The starting design was a 125-residue nanobody (VHH), modelled against a bacterial GIY-YIG domain-containing protein.

Target sequence: MYYVYILKSLKSGVLYYGYTEDLRKRVREHNTGKSKFTKGLMPWKLVWYSAFKGVRKAKDFELYIKSGSGKAFVYKRLVDVT

Starting binder sequence: QVQLVETGGGLVQPGGSLRLSCTASGFTFSKYYMNWVRQAPGKGLEWLSGITGRGGIAYYADSVKGRFTISRDNAKNTLYLQMNSLQPDDTAVYFCAKGGQDTGIILGLEEGMIWGQGTQVTVSS

Here is the predicted structure of the unmutated complex.
């Protein structure tokens, strides 16, 4: 399975957009300081994910969700940013 | 094409200050979130700070909150990072990174942001 996921910083509300093949492990890494990129905004809450059987569709969706229109879709339909 | 050029790095003693600049071109600067990230020798990339397109709201990693200040001058297409109380652990290459379009919604981070060549900051006695 190939995962596209969204974390929300519990301290600031900032979102993080990620891709992984092992979602449970990756979320644990973000919350144990093993991801230096996201360490400064810990703790993180998993607020949305999708699972794909194919890597191509997962990567296509990752590209979309990181675009301007994809982020607008996230805020409108997928997550509560209030 | 998008270009980001970081300047203002250098050698400074512990407790010292530096101001980094990043000149942007190839996009409408004021419409985008902007970020500072850094990479220490042999380490992964670390996100430090982000700012809204209009400059009204800034975000900071715990490691730099209270010491670093992000700002921008949209008339000059320039992003700034004022770094105070520098310590040896702040030694890194610092990169300016283009975020997503600012739609009035909260900052979203991703490791695939476009960044420049970086500027070296060394904090040593």
């Amino acid at each position: 399975m190939y995962y596209v996921y969204i974390l929300k910083s519990l301290k600031s509300g900032v979102l993080y957009y990620g891709y992984t093949e092992d979602l449970r492990k990756r979320v644990r890494e973000h919350n144990t300081g093993k991801s230096k990129f996201t360490k400064g905004l810990m703790p993180w809450k998993l607020v949305w994910y999708s699972a794909f059987k194919g890597v191509r569709k997962a990567k296509d969706f990752e590209l979309y969700i990181k675009s301007g229109s994809g982020k607008a879709f996230v805020y409108k339909r997928l997550v509560d940013v209030t | 094409q998008v270009q980001l050029v970081e300047t203002g790095g250098g050698l400074v003693q512990p407790g010292g200050s530096l101001r980094l600049s990043c000149t942007a071109s190839g996009f409408t600067f004021s419409k985008y979130y902007m970020n500072w990230v850094r990479q220490a020798p042999g380490k992964g990339l670390e996100w430090l700070s982000g700012i809204t397109g209009r400059g009204g709201i800034a975000y900071y990693a715990d490691s730099v909150k209270g010491r670093f200040t992000i700002s921008r001058d949209n008339a000059k297409n320039t992003l700034y990072l004022q770094m105070n109380s520098l310590q040896p652990d702040d030694t890194a290459v610092y990169f300016c990174a283009k975020g997503g379009q600012d739609t009035g919604i909260i900052l979203g981070l991703e490791e695939g942001m476009i960044w420049g060549q970086g500027t070296q900051v060394t904090v040593s006695s």

All structures and binding effects described here were computed, not measured. Residues are numbered sequentially along each chain, without an antibody numbering scheme.

The binder's CDR3 loop lay along a target strand, where Leu107 and Leu109 packed against target Val14 and together hydrogen-bonded, backbone to backbone, with target Leu15 and Tyr17. Binder Ile105 and Ile106 met target Tyr75 on a helix, while Glu110 and Glu111 formed salt bridges with target Lys71 and Arg26, respectively.

Target Phe37, also helical, was surrounded by binder Leu45 and Trp47 from the framework and Glu111 and Met113 from CDR3. Other framework residues reached target Lys11, Lys36 and Gly40. Each step below made one mutation in the parent, the best binder up to that point.

## Step 1: Ala58Thr

Consider Ala58Thr, which was predicted to hurt binding greatly. This CDR2 alanine had no lasting contact with the target, yet the variant could not be placed reliably. The contacts did not explain the loss.

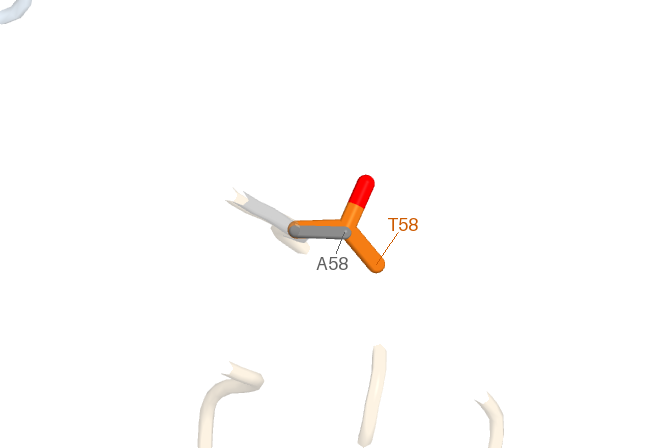
Ala58Thr is overlaid on the parent's pose, with the old side chain gray and the new one orange; target residues, blue in other close-ups, are too distant to appear. The close-ups each come from a single predicted structure, whose polar contacts are dashed; the discussion ignores those that don't recur across predictions.

## Step 2: Leu107Glu

Leu107Glu pushed predicted binding sharply downward. The leucine had covered target Val14 while its backbone paired with target Leu15, and the glutamate variant had no dependable binding position. A charged group probably suited this nonpolar patch poorly.

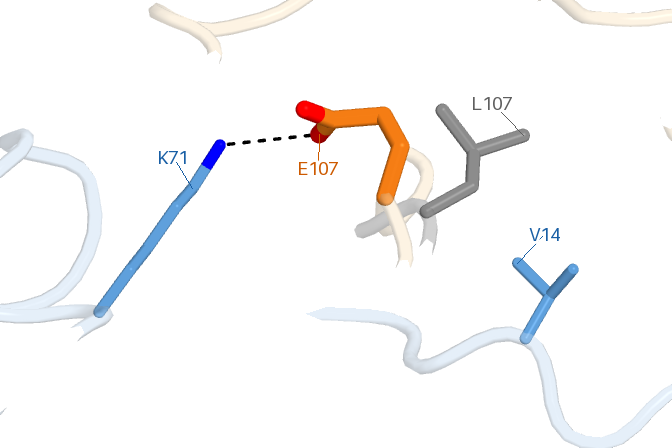
Leu107Glu is shown with target Val14 and Lys71.

## Step 3: Tyr59Asn

For Tyr59Asn, the computed verdict was a large loss. The CDR2 tyrosine had rested against target Val14, and without it the complex became uncertain. Asparagine may have been too short and polar to cover the valine.

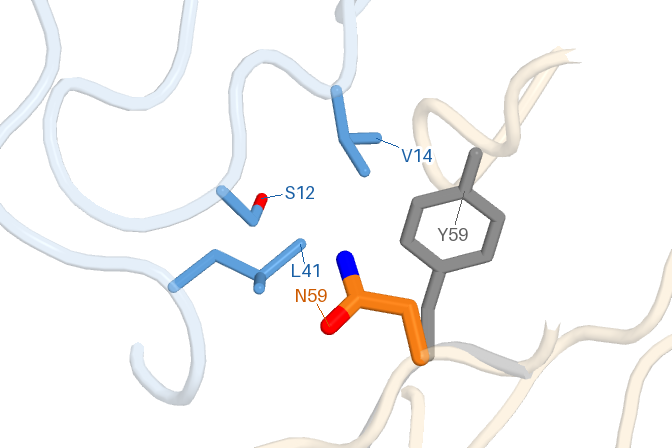
Tyr59Asn is overlaid on the parent's pose beside target Ser12, Val14 and Leu41.

## Step 4: Leu109Ile

With Leu109Ile, the predicted affinity rose. Isoleucine kept the contact with target Val14 and the backbone bonds to target Leu15 and Tyr17, and added packing against target Tyr16 and Phe37. Branching nearer the backbone, which generally suits strands, apparently fitted these rings better. Although binder Asp62 lost its packing against target Lys11, the variant became the parent.

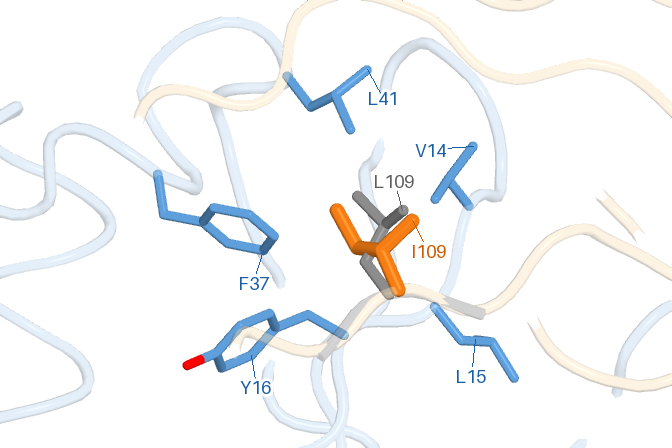
Leu109Ile is shown with target Val14, Leu15, Tyr16, Phe37 and Leu41.

## Step 5: Gln101Pro

Next came Gln101Pro, predicted to harm binding severely. The glutamine had made no persistent target contact, so no lost interaction explained why the variant lacked a reliable placement. Proline may have restricted the CDR3 backbone unfavorably.

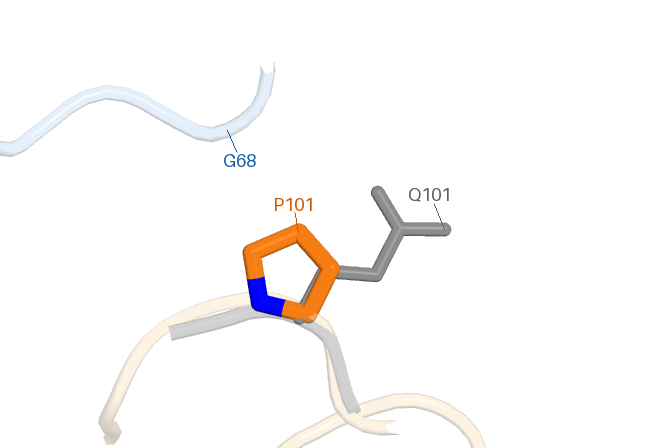
Gln101Pro is overlaid on the parent's pose near target Gly68.

## Step 6: Met113Thr

Met113Thr drove modelled binding far downward. Methionine had lain against target Phe37, whereas threonine gave no trustworthy complex. The shorter, more polar side chain perhaps supported this end of the loop less well.

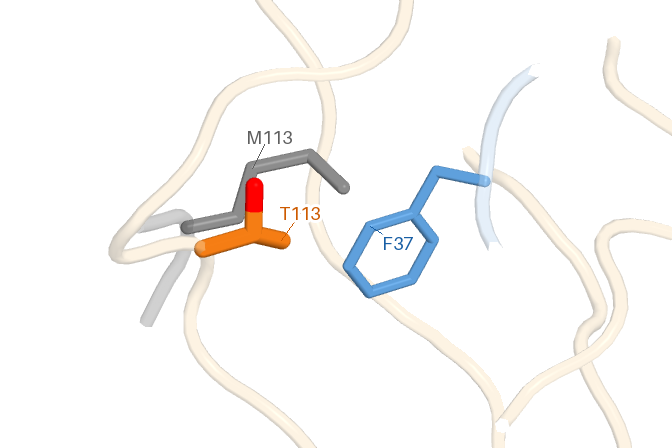
Met113Thr is shown with target Phe37.

## Step 7: Ile106Pro

For Ile106Pro, the computed verdict was a large gain. Isoleucine had touched target Gly13, Val14, Leu15 and Val81, with a backbone hydrogen bond to target Tyr75. Proline packed against only Leu15 and Tyr75 of the target, but binder Ile105 gained packing against target Ala72, and binder Glu111 against target Tyr16. The ring plausibly held the loop in a shape that seated its neighbors better. This variant, which retained Ile109, became the parent.

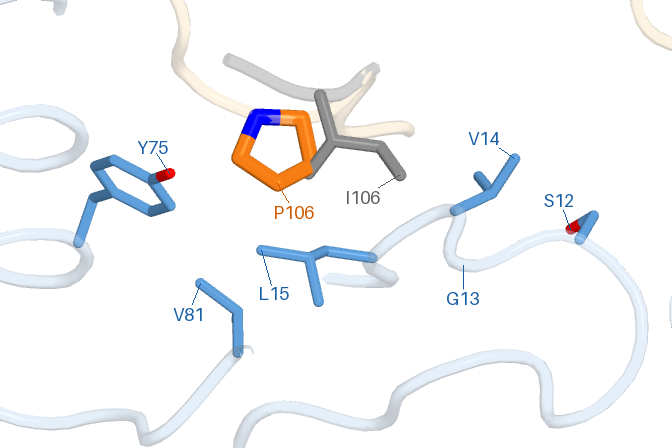
Ile106Pro is shown with target Ser12, Gly13, Val14, Leu15, Tyr75 and Val81.

## Step 8: Gly108Phe

With Gly108Phe, the expected affinity fell steeply. Glycine had only grazed target Leu15 and Tyr17, while phenylalanine packed against both and against target Lys71. The added contacts did not account for the loss, although a bulky residue may have strained the paired backbone on either side.

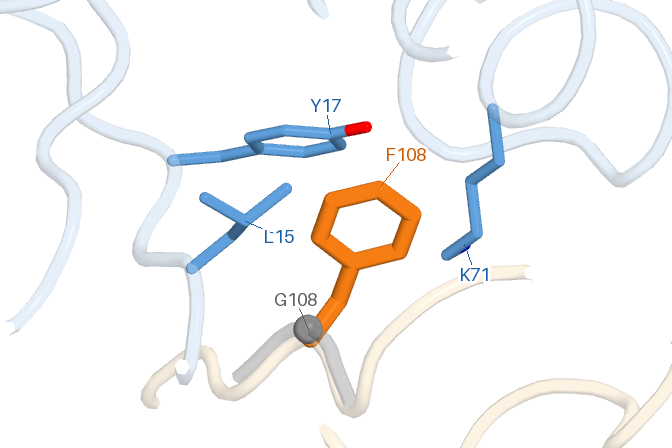
Gly108Phe is shown with target Leu15, Tyr17 and Lys71.

## Step 9: Glu111Trp

Consider Glu111Trp, predicted to weaken binding greatly. Glutamate had hydrogen-bonded to target Tyr16 and packed against both that ring and target Phe37. Tryptophan kept only the Phe37 contact, suggesting that aromatic bulk could not replace the carboxylate's polar interaction.

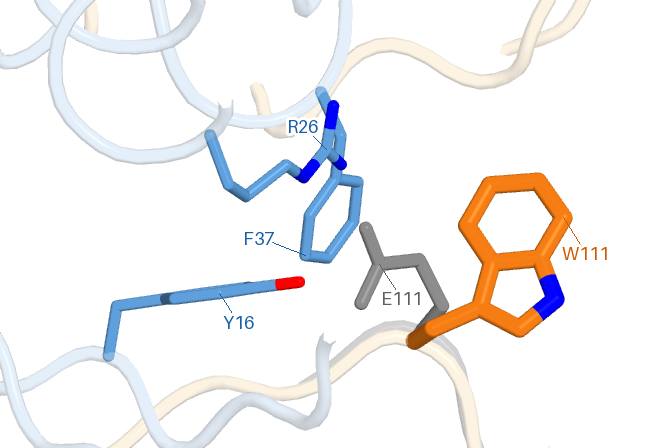
Glu111Trp is shown with target Tyr16, Arg26 and Phe37.

## Step 10: Ile109Leu

The reversion Ile109Leu pushed predicted binding downward. Leucine preserved the backbone pairing and the contacts with target Val14 and Phe37, but no longer reached target Tyr16. Binder Glu111 also lost its hydrogen bond and packing with that tyrosine. Isoleucine's advantage therefore seemed to center on target Tyr16.

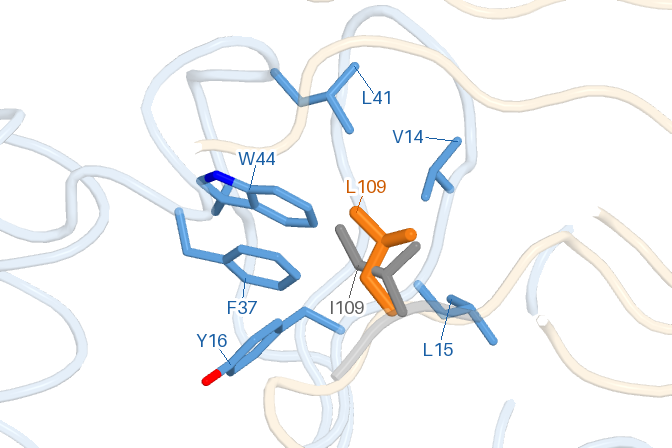
Ile109Leu is shown with target Val14, Leu15, Tyr16, Phe37, Leu41 and Trp44.

## Step 11: Gly108Arg

The predicted verdict on Gly108Arg was a heavy loss. Unlike glycine, arginine packed against target Tyr17 and Lys66 and hydrogen-bonded to the backbone of target Ile65 and Lys66. However, binder Ile105 left target Ala72, and binder Glu110 lost its salt bridge to target Lys71. Accommodating the long, positive side chain apparently cost more than it returned.

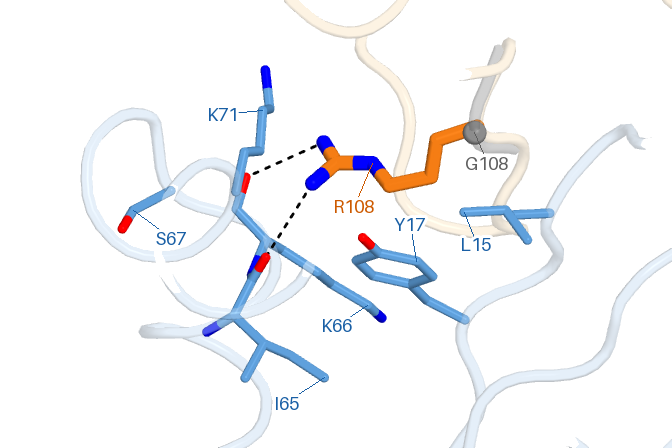
Gly108Arg is shown with target Leu15, Tyr17, Ile65, Lys66, Ser67 and Lys71.

## Step 12: Gly108Leu

With Gly108Leu, the modelled affinity fell sharply. Leucine reached target Tyr17 and Lys71, and binder Glu110 gained a salt bridge to target Lys66, but the backbone bond between binder Ile109 and target Tyr17 disappeared. Aromatic, charged and aliphatic replacements had all fared badly, suggesting a need for glycine's small size or backbone freedom.

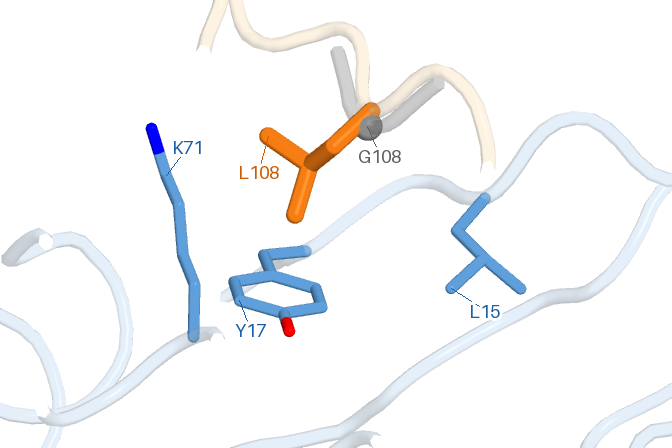
Gly108Leu is shown with target Leu15, Tyr17 and Lys71.

## Step 13: Glu111Phe

Glu111Phe was predicted to hurt binding severely. Whereas glutamate had engaged target Tyr16 and Phe37, the variant could not be positioned with confidence. Phenylalanine lacks a group to reproduce the hydrogen bond to that tyrosine, which probably contributed.

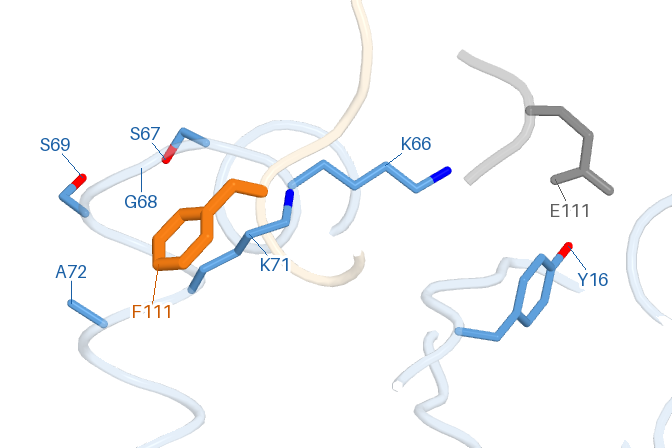
Glu111Phe is overlaid on the parent's pose, with target residues including Tyr16, Lys66, Lys71 and Ala72.

## Step 14: Pro106Ala

Pro106Ala moved computed binding downward. Alanine still touched target Leu15 but gave up proline's packing against target Tyr75. The proline ring likely supplied both a surface for the tyrosine and a useful backbone constraint.

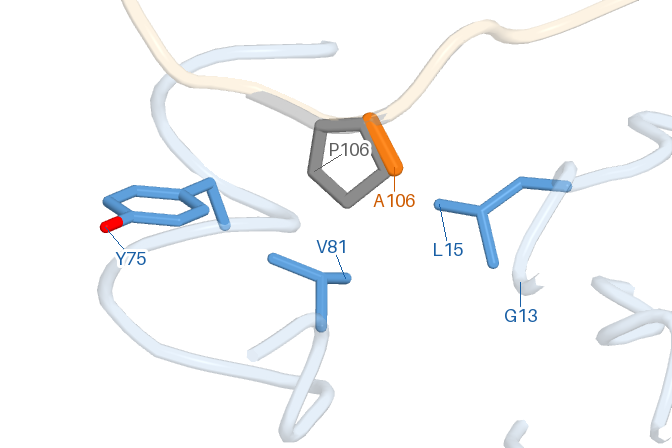
Pro106Ala is shown with target Gly13, Leu15, Tyr75 and Val81.

## Step 15: Tyr59Arg

For Tyr59Arg, the predicted verdict was a loss. Arginine retained the contact with target Val14, packed against target Ser12 and hydrogen-bonded to that serine's backbone, so the contacts alone did not explain the result. Taken with the asparagine variant, it suggested that an aromatic face covered the valine best.

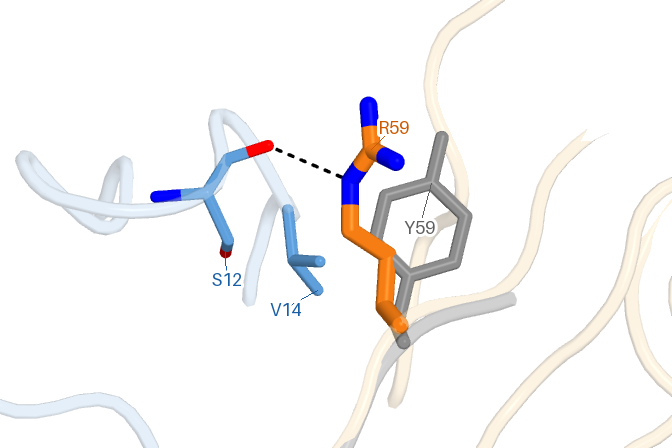
Tyr59Arg is shown with target Ser12 and Val14.

## Step 16: Ile105Phe

With Ile105Phe, the expected affinity fell. Phenylalanine stayed against target Tyr75 but lost target Ala72. Binder Pro106 gained a backbone hydrogen bond to target Tyr75 while losing its packing against target Leu15. The larger, flat side chain probably fitted the helix less closely and disturbed its neighbor.

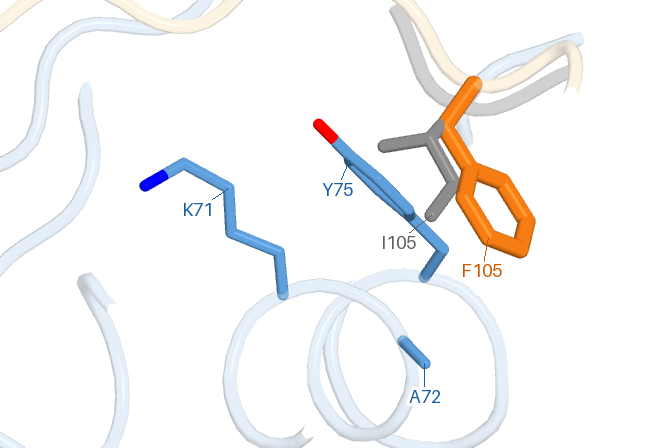
Ile105Phe is shown with target Lys71, Ala72 and Tyr75.

## Step 17: Glu111Tyr

Consider Glu111Tyr, which greatly impaired modelled binding. Tyrosine lost glutamate's contacts with target Tyr16 and Phe37 and found no stable substitute. The binder shifted, and its Pro106 came away from target Leu15. Even with a hydroxyl group, an aromatic side chain seemed unable to stand in for glutamate.

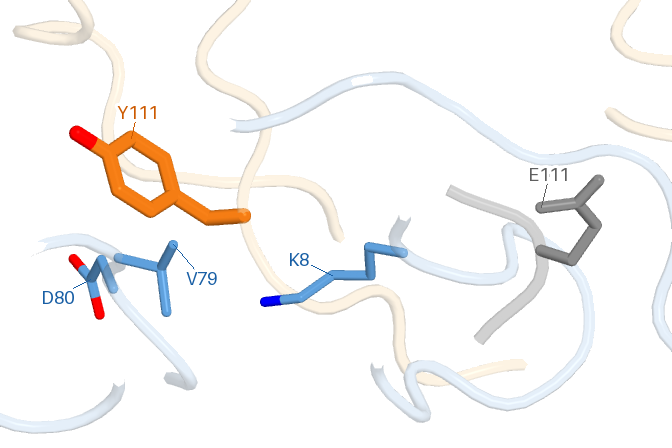
Glu111Tyr is shown with the parent overlaid on the variant's pose, beside target Lys8, Val79 and Asp80.

## Step 18: Ile109Trp

Ile109Trp sent predicted binding steeply downward. Isoleucine had fitted among target Val14, Tyr16 and Phe37, while tryptophan yielded no reliable complex. Its indole was probably too large to occupy that space with the backbone pairing intact.

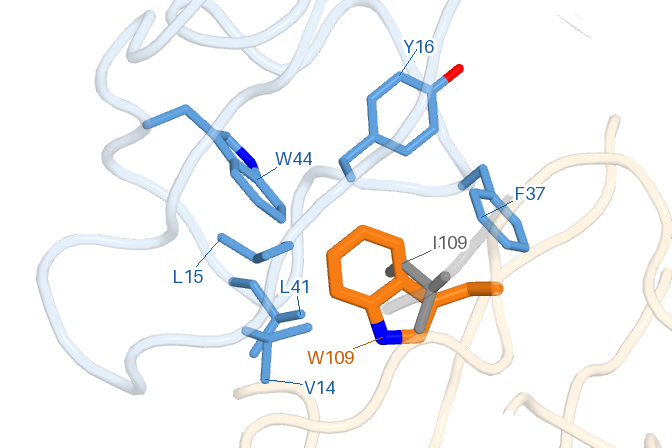
Ile109Trp is overlaid on the parent's pose beside target Val14, Leu15, Tyr16, Phe37, Leu41 and Trp44.

## The resulting design

The best design carried Ile106Pro + Leu109Ile. It was predicted to bind far better than the starting design, and its interface was modelled with confidence.

Final binder sequence: QVQLVETGGGLVQPGGSLRLSCTASGFTFSKYYMNWVRQAPGKGLEWLSGITGRGGIAYYADSVKGRFTISRDNAKNTLYLQMNSLQPDDTAVYFCAKGGQDTGIPLGIEEGMIWGQGTQVTVSS

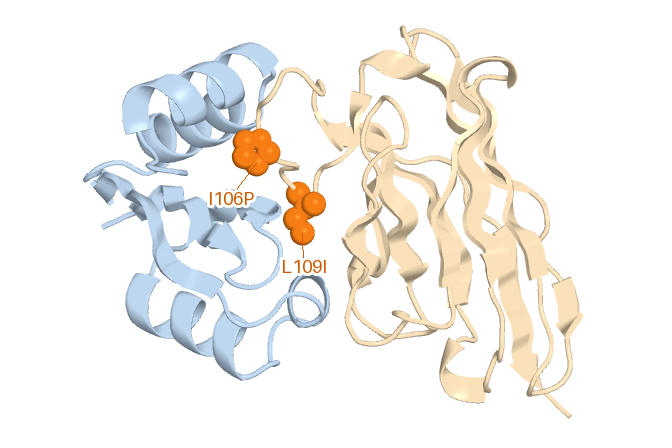
The whole final complex is shown with the target pale blue, the binder pale orange, and the Ile106Pro + Leu109Ile side chains as orange spheres.

The predictions favored a CDR3 paired through its backbone with target Leu15 and Tyr17, carrying closely fitted nonpolar side chains. In the binder, this meant isoleucine at 105 against target Ala72 and Tyr75, proline at 106 against target Leu15 and Tyr75, leucine at 107 over target Val14, and isoleucine at 109 among target Val14, Tyr16 and Phe37. Glycine was preferred at binder position 108, tyrosine at 59, and glutamate at 111 for its hydrogen bond to target Tyr16.

Binder Leu45 and Trp47 remained against target Phe37, and salt bridges joined binder Asp62 and Glu110 to target Lys11 and Lys71, respectively, although these positions were never varied.

In the binder, the predictions argued against bulky residues at 108, aromatic replacements at 105, 109 and 111, and a negative charge at 107. They also disfavored threonine at 58 or 113 and proline at 101, even though those positions made no steady target contact in the final complex. Overall, they favored preserving the loop's fit along the target strand over adding contacts with larger side chains.